A binder for this site must cover a greasy patch of leucines and methionine, carried mostly on helices, while accommodating the arginines and aspartates around it. Burying nonpolar surface is generally favorable, but stripping water from a charge is costly unless a partner replaces it. The target is a cyclic nucleotide-binding domain-containing protein from Actinomycetota, and the binder is an 89-residue miniprotein with three helices. All structures here are computed, and every statement about binding is a prediction drawn from a modeled interface, not a measurement.

Target sequence: MRGRDNYLDHLARVPMFSACSKKELEKIGRASDEIHVDTGHVLVEEGKPGHEFFLILDGTANVLRNGRKIATLGRGQYFGELSLLDRGPRSATVKAATDLDVLVLGQREFGGVLDSVPALSRKLLAAMASRLRAADTKALAH

Starting binder: EEEEEEEEEEEEEIEREARRFMRRVEEVLEELEKDEDDDEFKELKEEAKELKRLFKRMYRSGRLNPEILRLFRMALHLIKYEIRELRRR

The predicted pose of the binder on its target:
């Protein structure tokens, strides 16, 4: 019950995972690692390739682009969701503003979840399609 | 001047990525034509067609940026993954 149950609701709110069942979220959580990160540690660096998704369990992190702080992320917020399938460069630097506890999911470990969980990739595809349709129509409905 | 050069390079990269994506989605659609009788492949074909339609619409209206292109690439990756999984059965 501890730990993983505390963050399954946060995982469910990640758009990529929004259609996942509780059982599927548990599998994603089991493929992830909980780590502690000291204040000032750089988790991802702008312009470098990244292969990990991060969900903040406790503490805050600053998001910097071109050396300027553009956002602060806290408990339940996440970054790097697109890096689970796409190997493109990170669009921003994320640096611990306090001591952090984070859930980390690597691209390879996520691939293993996809291989072991029937229909998960279909659910992820539906979520991606929904996000693309939303980006396309903006103010106008279909 | 330096910002202008970076903007032109980004636009050229987006154009190259867009052409690459269109080629790849066409290849996926051609592959899915070969499995027309299977309901699950039919569903993937419809999803690939919708992805292609949406891509063309956003491309023509100038709404493609690196983030949107990544979403399209991820979606196509998932369709290819599904094709592979169905064929393992």
């Amino acid at each position: 019950m501890r730990g993983r149950d505390n963050y399954l609701d946060h995982l469910a709110r990640v758009p990529m995972f929004s259609a996942c069942s509780k059982k599927e979220l548990e599998k994603i959580g089991r493929a992830s690692d909980e780590i502690h990160v000291d204040t000032g540690h750089v988790l991802v660096e702008e312009g470098k390739p990244g292969h990990e998704f991060f969900l903040i369990l406790d503490g805050t992190a600053n998001v910097l682009r071109n050396g300027r702080k553009i956002a602060t992320l806290g408990r339940g917020q996440y970054f790097g969701e697109l890096s689970l399938l796409d190997r493109g460069p990170r669009s921003a630097t994320v640096k611990a503003a306090t001591d952090l506890d984070v859930l980390v999911l690597g691209q390879r470990e996520f691939g293993g979840v996809l291989d072991s969980v029937p229909a998960l990739s279909r659910k992820l595809l539906a979520a991606m399609a929904s996000r693309l349709r939303a980006a396309d129509t903006k103010a106008l409905a279909h | 001047e330096e910002e202008e050069e970076e903007e032109e390079e980004e636009e050229e990269e987006i154009e190259r990525e867009a052409r690459r994506f269109m080629r790849r989605v066409e290849e996926v659609l051609e592959e899915l034509e070969k499995d027309e009788d299977d309901d699950e492949f039919k569903e993937l074909k419809e999803e690939a067609k919708e992805l292609k339609r949406l891509f063309k619409r956003m491309y023509r209206s100038g709404r493609l940026n690196p983030e949107i292109l990544r979403l399209f690439r991820m979606a196509l990756h998932l369709i290819k993954y599904e094709i592979r999984e169905l064929r393992r059965r």

Substitutions are always in the binder, and each design is built on and compared with the best design so far.

The first design is E50I+H77F+L78M. In helix 2, E50 grazes target R133; in helix 3, H77 grazes target L85, and L78 rests on L85, S121, L124 and L125. Predicted binding is greatly reduced. I50 finds no steady partner, F77 meets target L84 and F110, and M78 reaches F110 and L114. The binder shifts, losing contacts with target L82 and D86, so the new packing may come at the expense of the original fit. No single substitution can be blamed.

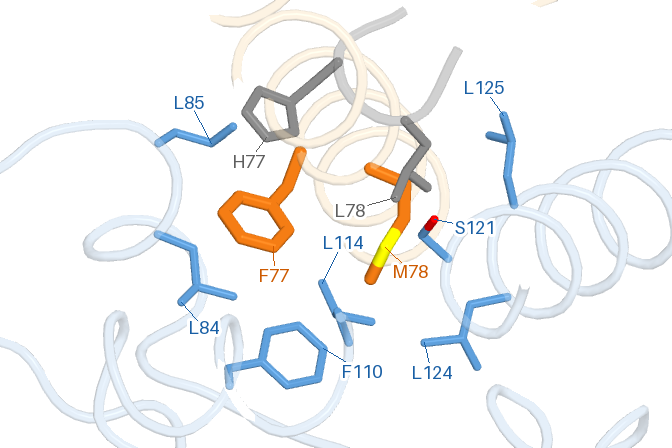
L78M and H77F, with old side chains gray, new ones orange and target residues, including L85, F110 and L114, blue. The close-ups each come from a single predicted structure, whose polar contacts are dashed; the text goes by what most predictions agree on, which may be fewer bonds.

R57M replaces a helix 2 arginine that forms a salt bridge with target D136. The design is inferior by the score. Methionine barely reaches D136 and cannot balance its charge, which probably outweighs a new bridge between binder E50 and target R133.

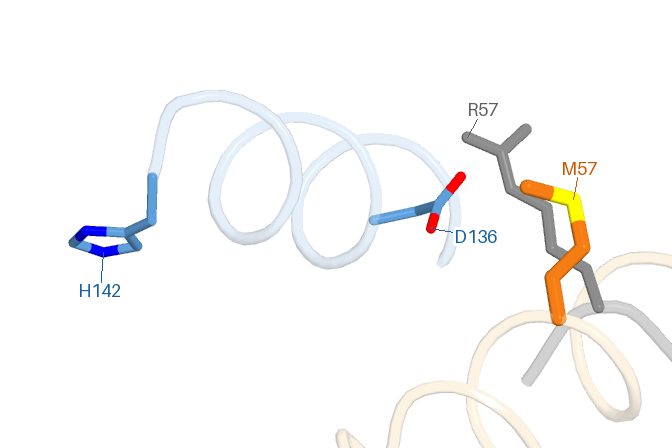
R57M beside target D136 and H142.

E5P alters a helix 1 residue with no steady target contact. It is predicted to be tolerated, but brings no gain and is not kept. Proline also makes no contact, and its usual disruption of helices may matter little so near the chain's start.

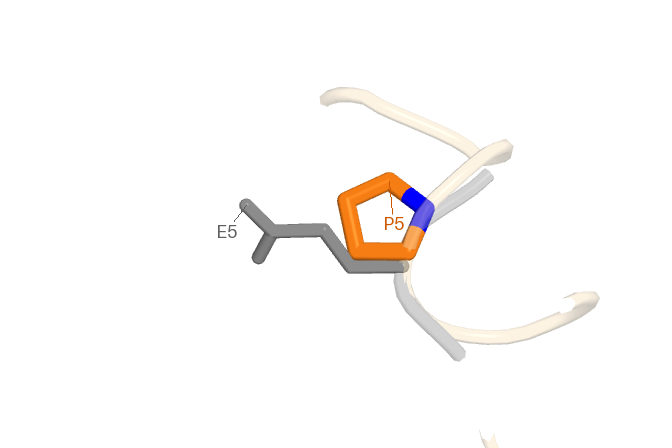
E5P, with the old binder laid onto the new pose and no target residue close enough to draw.

A75N enlarges a helix 3 alanine that lightly touches target L125 and M128. This is predicted to destabilize the complex. Asparagine presses against L125, M128 and L132 and hydrogen bonds to the backbone of A129, while binder E47 loses L125. One hydrogen bond probably cannot repay burying an amide among nonpolar side chains.

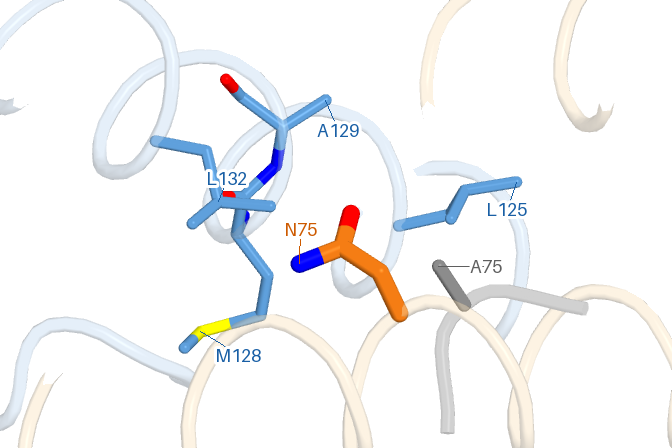
A75N among target L125, M128, A129 and L132.

In helix 2, L44W replaces a leucine lying against target R122. Predicted binding is essentially unchanged. Tryptophan covers both R122 and L125, but binder E47 loses L125 and other packing rearranges, suggesting an exchange of contacts with no net benefit.

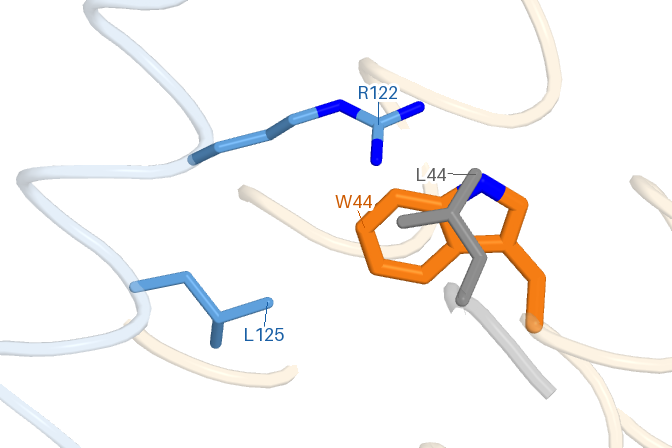
L44W with target R122 and L125.

R57F returns to the arginine paired with target D136. The design comes out far behind in the prediction. Phenylalanine packs against D136 and L140, and binder R63 loses its hydrogen bond to the D136 backbone. As with methionine, nonpolar contact seems a poor replacement for the charge pair.

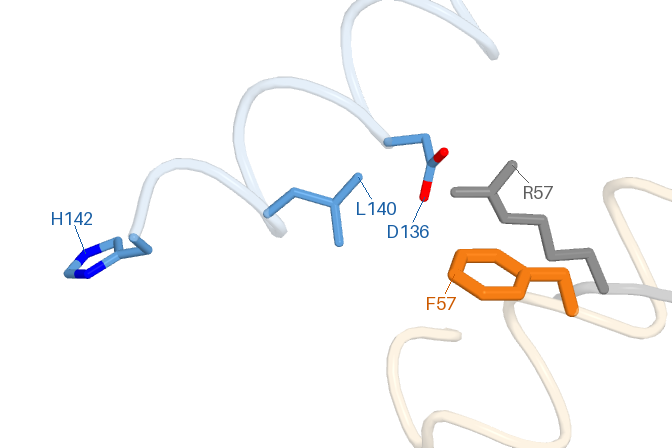
R57F near target D136, L140 and H142.

R70N shortens a helix 3 arginine that lies against target D86 and forms a salt bridge with it. The substitution is predicted to be advantageous, and this becomes the best design so far. N70 packs on target L82, while binder L71 gains R131 and M74 gains E81. The smaller residue may let the helix settle more closely, and with binder R73 available to pair with D86, the lost bridge may have been redundant.

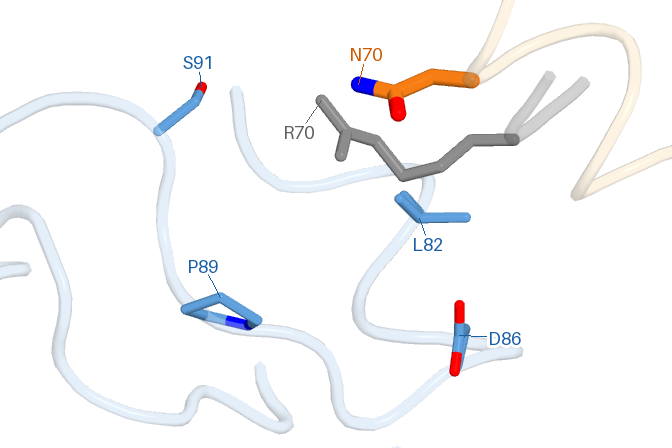
R70N with target L82, D86, P89 and S91.

Next comes A18S+P66I+L71A. Neither A18 in helix 1 nor P66 in helix 3 has a steady target contact, whereas L71, also in helix 3, packs on target R131 and L132. Predicted binding is improved, and all three substitutions are carried forward with R70N. S18 makes no contact, I66 brushes R65, and A71 retains L132. Helix 1 gains contacts through E2, E9 and E13 with target R68, N66 and R65, respectively. A small readjustment of the helices could explain the gain, but the credit cannot be divided.

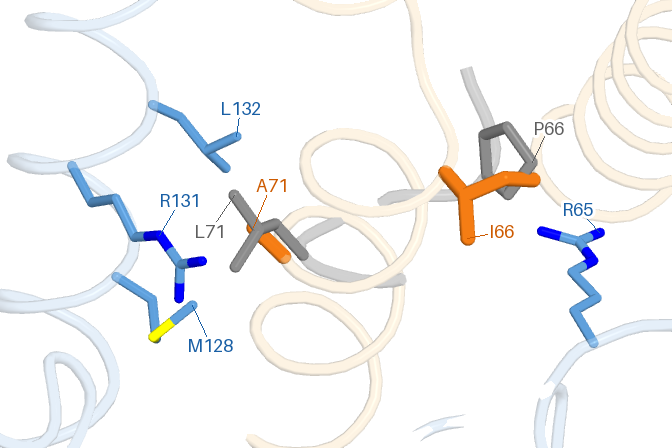
L71A and P66I with target R65, M128, R131 and L132.

V25I+M58L+R88K touches every helix. V25 in helix 1 has no steady partner, M58 in helix 2 rests on target A135 and D136, and R88 in helix 3 skims D115. The design comes out about level in the prediction and is not kept. I25 and K88 make no steady contact, and L58 still packs on D136, so these conservative changes appear to preserve what matters.

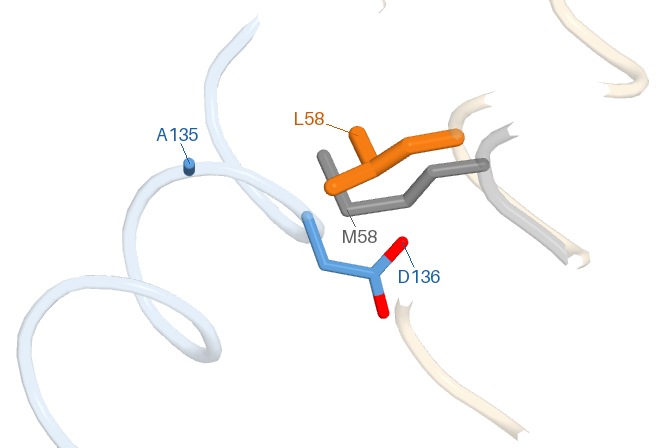
M58L beside target A135 and D136.

M58N makes that same methionine, packed on target A135 and D136, shorter and polar. It is predicted to be damaging. N58 scarcely touches D136, binder R63 loses its backbone hydrogen bond there, and some helix 1 contacts disappear. Considering leucine's result, this position probably needs nonpolar bulk.

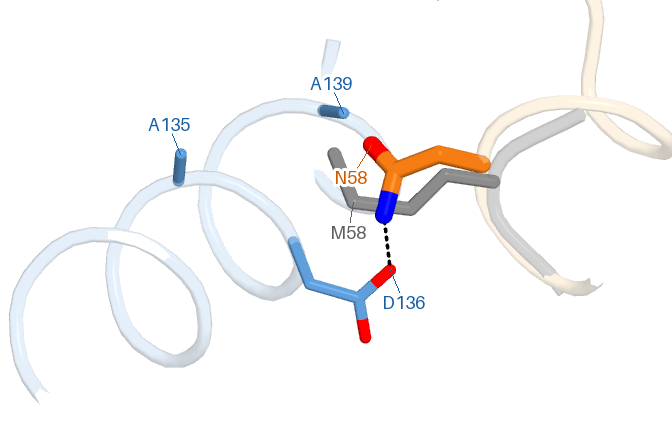
M58N with target A135, D136 and A139.

E13F removes a helix 1 glutamate that bridges to target R65. The score rates it about equal. Phenylalanine finds no steady partner, so the bridge apparently contributes little, as is common for charge pairs exposed to water.

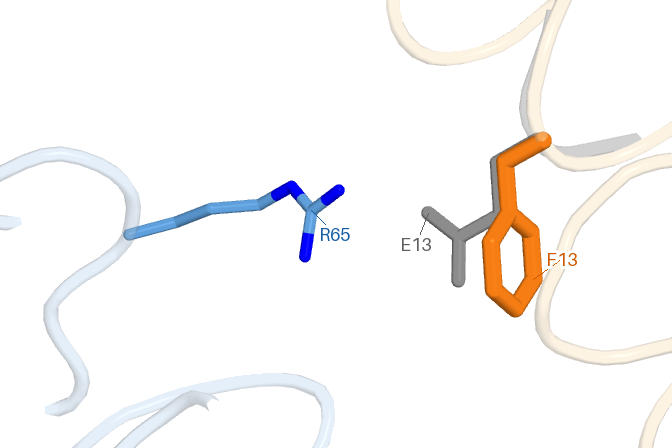
E13F and target R65.

Also in helix 1, E6Q neutralizes a glutamate paired with target R68. Predicted binding hardly moves. Glutamine hydrogen bonds to R68 and packs against it, which suggests that a neutral polar partner suffices.

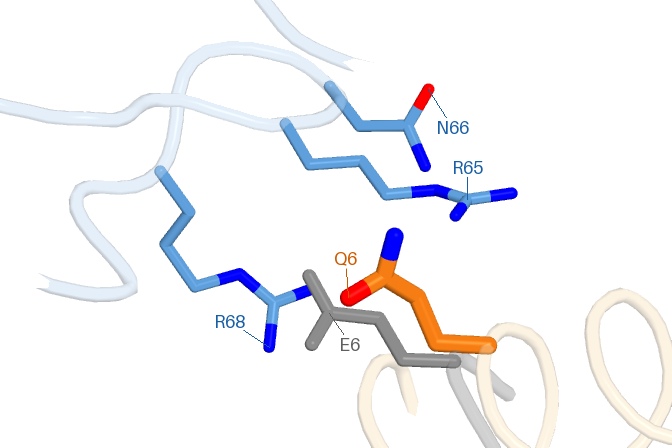
E6Q near target R65, N66 and R68.

E6D+E9D+M74R shortens the helix 1 glutamates that meet target R68 and N66, and replaces the helix 3 methionine nestled against target E81, L82, L85 and M128. The combination is predicted to destabilize the complex severely. The model cannot place the binder reliably, so no new contacts can be read. A charge forced into the nonpolar patch is the likeliest cause, though M74R is not tested alone.

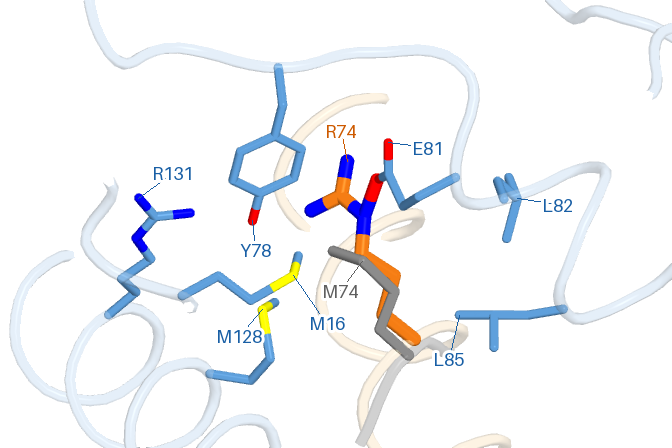
M74R with target residues including E81, L82, L85 and M128.

E5P is now tried on the current best design, where E5 again lacks a steady partner. Predicted binding is about the same. Proline stays clear of the target, and binder E2 loses R68 at no evident cost.

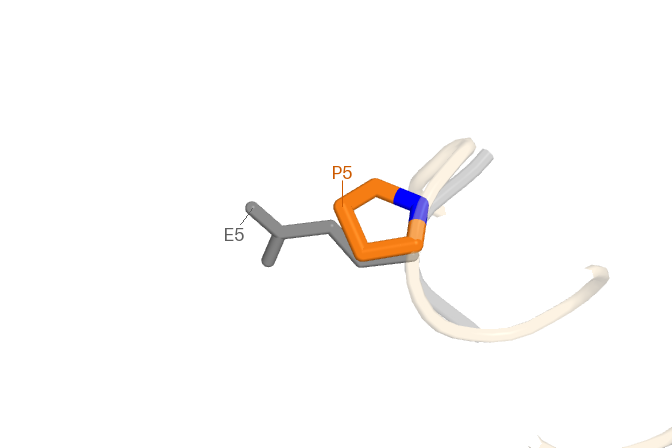
E5P, with no target residue near enough to be drawn.

In M58K+L78W+E82K, M58 starts against target A135 and D136. In helix 3, L78 sits on target L85, L124 and L125, and E82 hydrogen bonds to S121 and the R122 backbone. The design is far inferior by the score and has no trustworthy binding arrangement. Tryptophan may crowd the leucines, K82 may repel R122, and K58 may spoil nonpolar packing, but these possibilities cannot be separated.

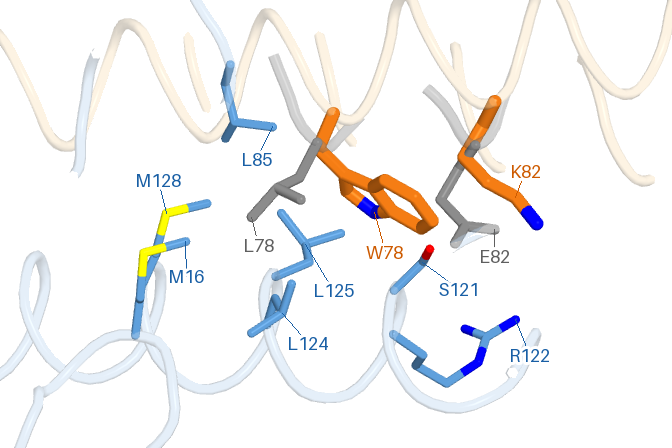
L78W and E82K with target residues including L85, S121, R122 and L125.

R63F+I66E+N70L changes a loop and the adjoining part of helix 3. Loop residue R63 holds target D136 by a salt bridge and a backbone hydrogen bond and touches A139; I66 brushes R65, and N70 lies on L82. Predicted binding falls sharply. F63 packs on K138 and A139, E66 bridges to R65 and hydrogen bonds to S91, and L70 meets E81 and L82, while several helix 1 contacts vanish. Losing an arginine at D136 would echo position 57, although the other substitutions may contribute.

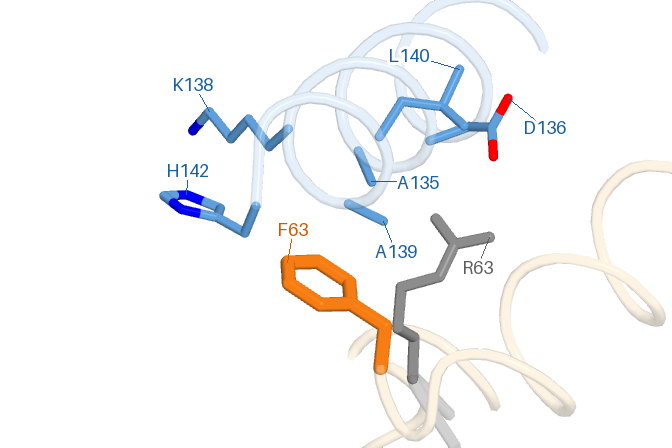
R63F with target residues including D136, K138 and A139.

E82Q removes the charge from the helix 3 glutamate that hydrogen bonds to target S121 and the R122 backbone. It is predicted to be tolerated, without improvement. Glutamine packs on both residues without those bonds, so neither they nor the charge appear essential.

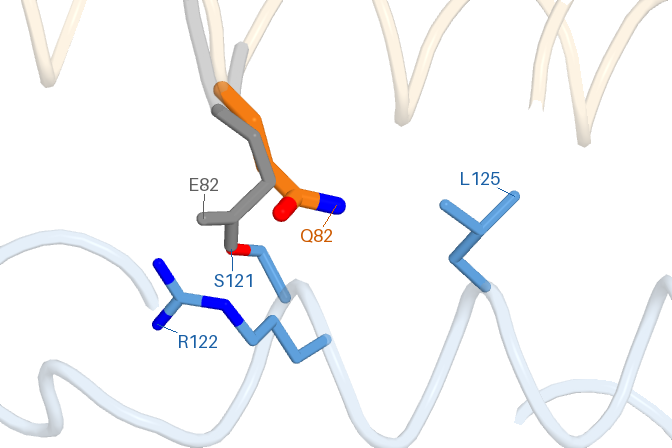
E82Q beside target S121, R122 and L125.

R24F replaces a helix 1 arginine with no steady target contact. The prediction is practically unchanged. Phenylalanine makes no contact either, presumably because the position lies away from the interface.

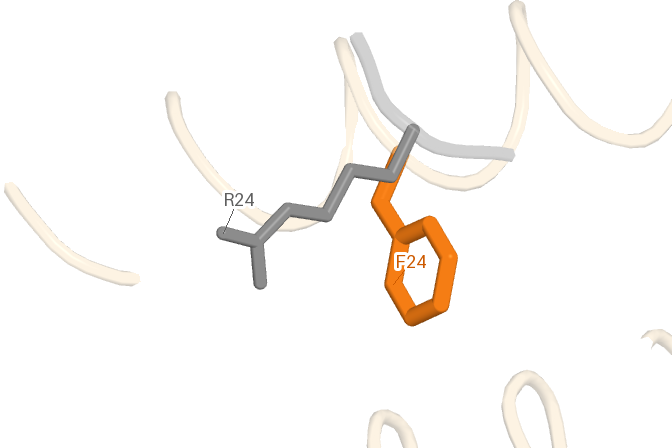
R24F, with no target residue close enough to show.

E6Q+L54N+E85Y alters E6, paired with target R68; L54 in helix 2, packed on L132, R133 and D136; and E85 in helix 3, close to the like charge of D115. The design is predicted to bind about as well as the best so far. Q6 grazes R68, N54 hydrogen bonds to the L132 backbone and packs on D136, and Y85 skims D115 and P118. Relief of repulsion might offset lost packing, or each change may simply matter little.

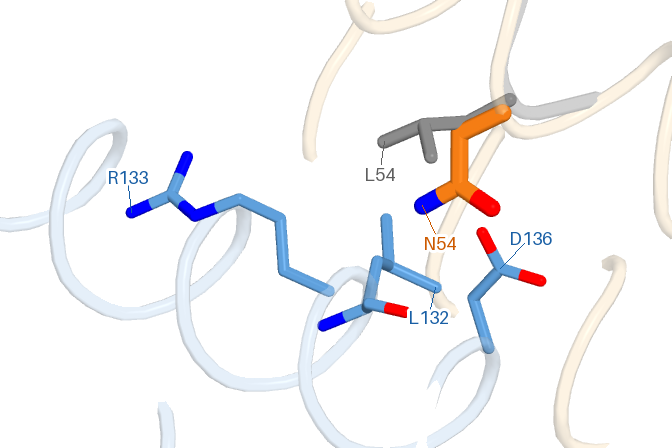
L54N with target L132, R133 and D136.

The best design overall is A18S+P66I+R70N+L71A, which is superior to the start by the score and has a confidently modeled interface.

Final binder: EEEEEEEEEEEEEIERESRRFMRRVEEVLEELEKDEDDDEFKELKEEAKELKRLFKRMYRSGRLNIEILNAFRMALHLIKYEIRELRRR

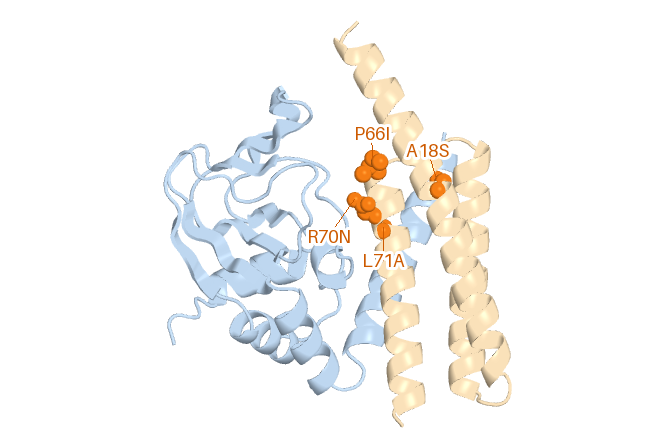
The final complex, with the target pale blue, the binder pale orange and side chains that differ from the start as orange spheres.

The predictions favor a binder that lays helix 3 along the target's nonpolar patch, with M74, L78, I79 and F72 covering target L82, L85, L124, L125, M128 and L132, and Y81 meeting L114 and D115. Positions 74 and 78 appear best left as methionine and leucine, though that evidence comes from combined substitutions. Position 75 favors small, nonpolar alanine, and position 70 favors asparagine over arginine, with R73 serving target D86. Alanine at 71 and isoleucine at 66 are supported only as part of a group.

Around target D136, the predictions favor arginine at 57, probably also at 63, and methionine or leucine at 58. The tested helix 1 charges and the charge at 82 are more negotiable. The changes to avoid are polar or charged groups in the greasy center, extra bulk that may unseat helix 3, and trading the salt bridges at D136 for nonpolar contact.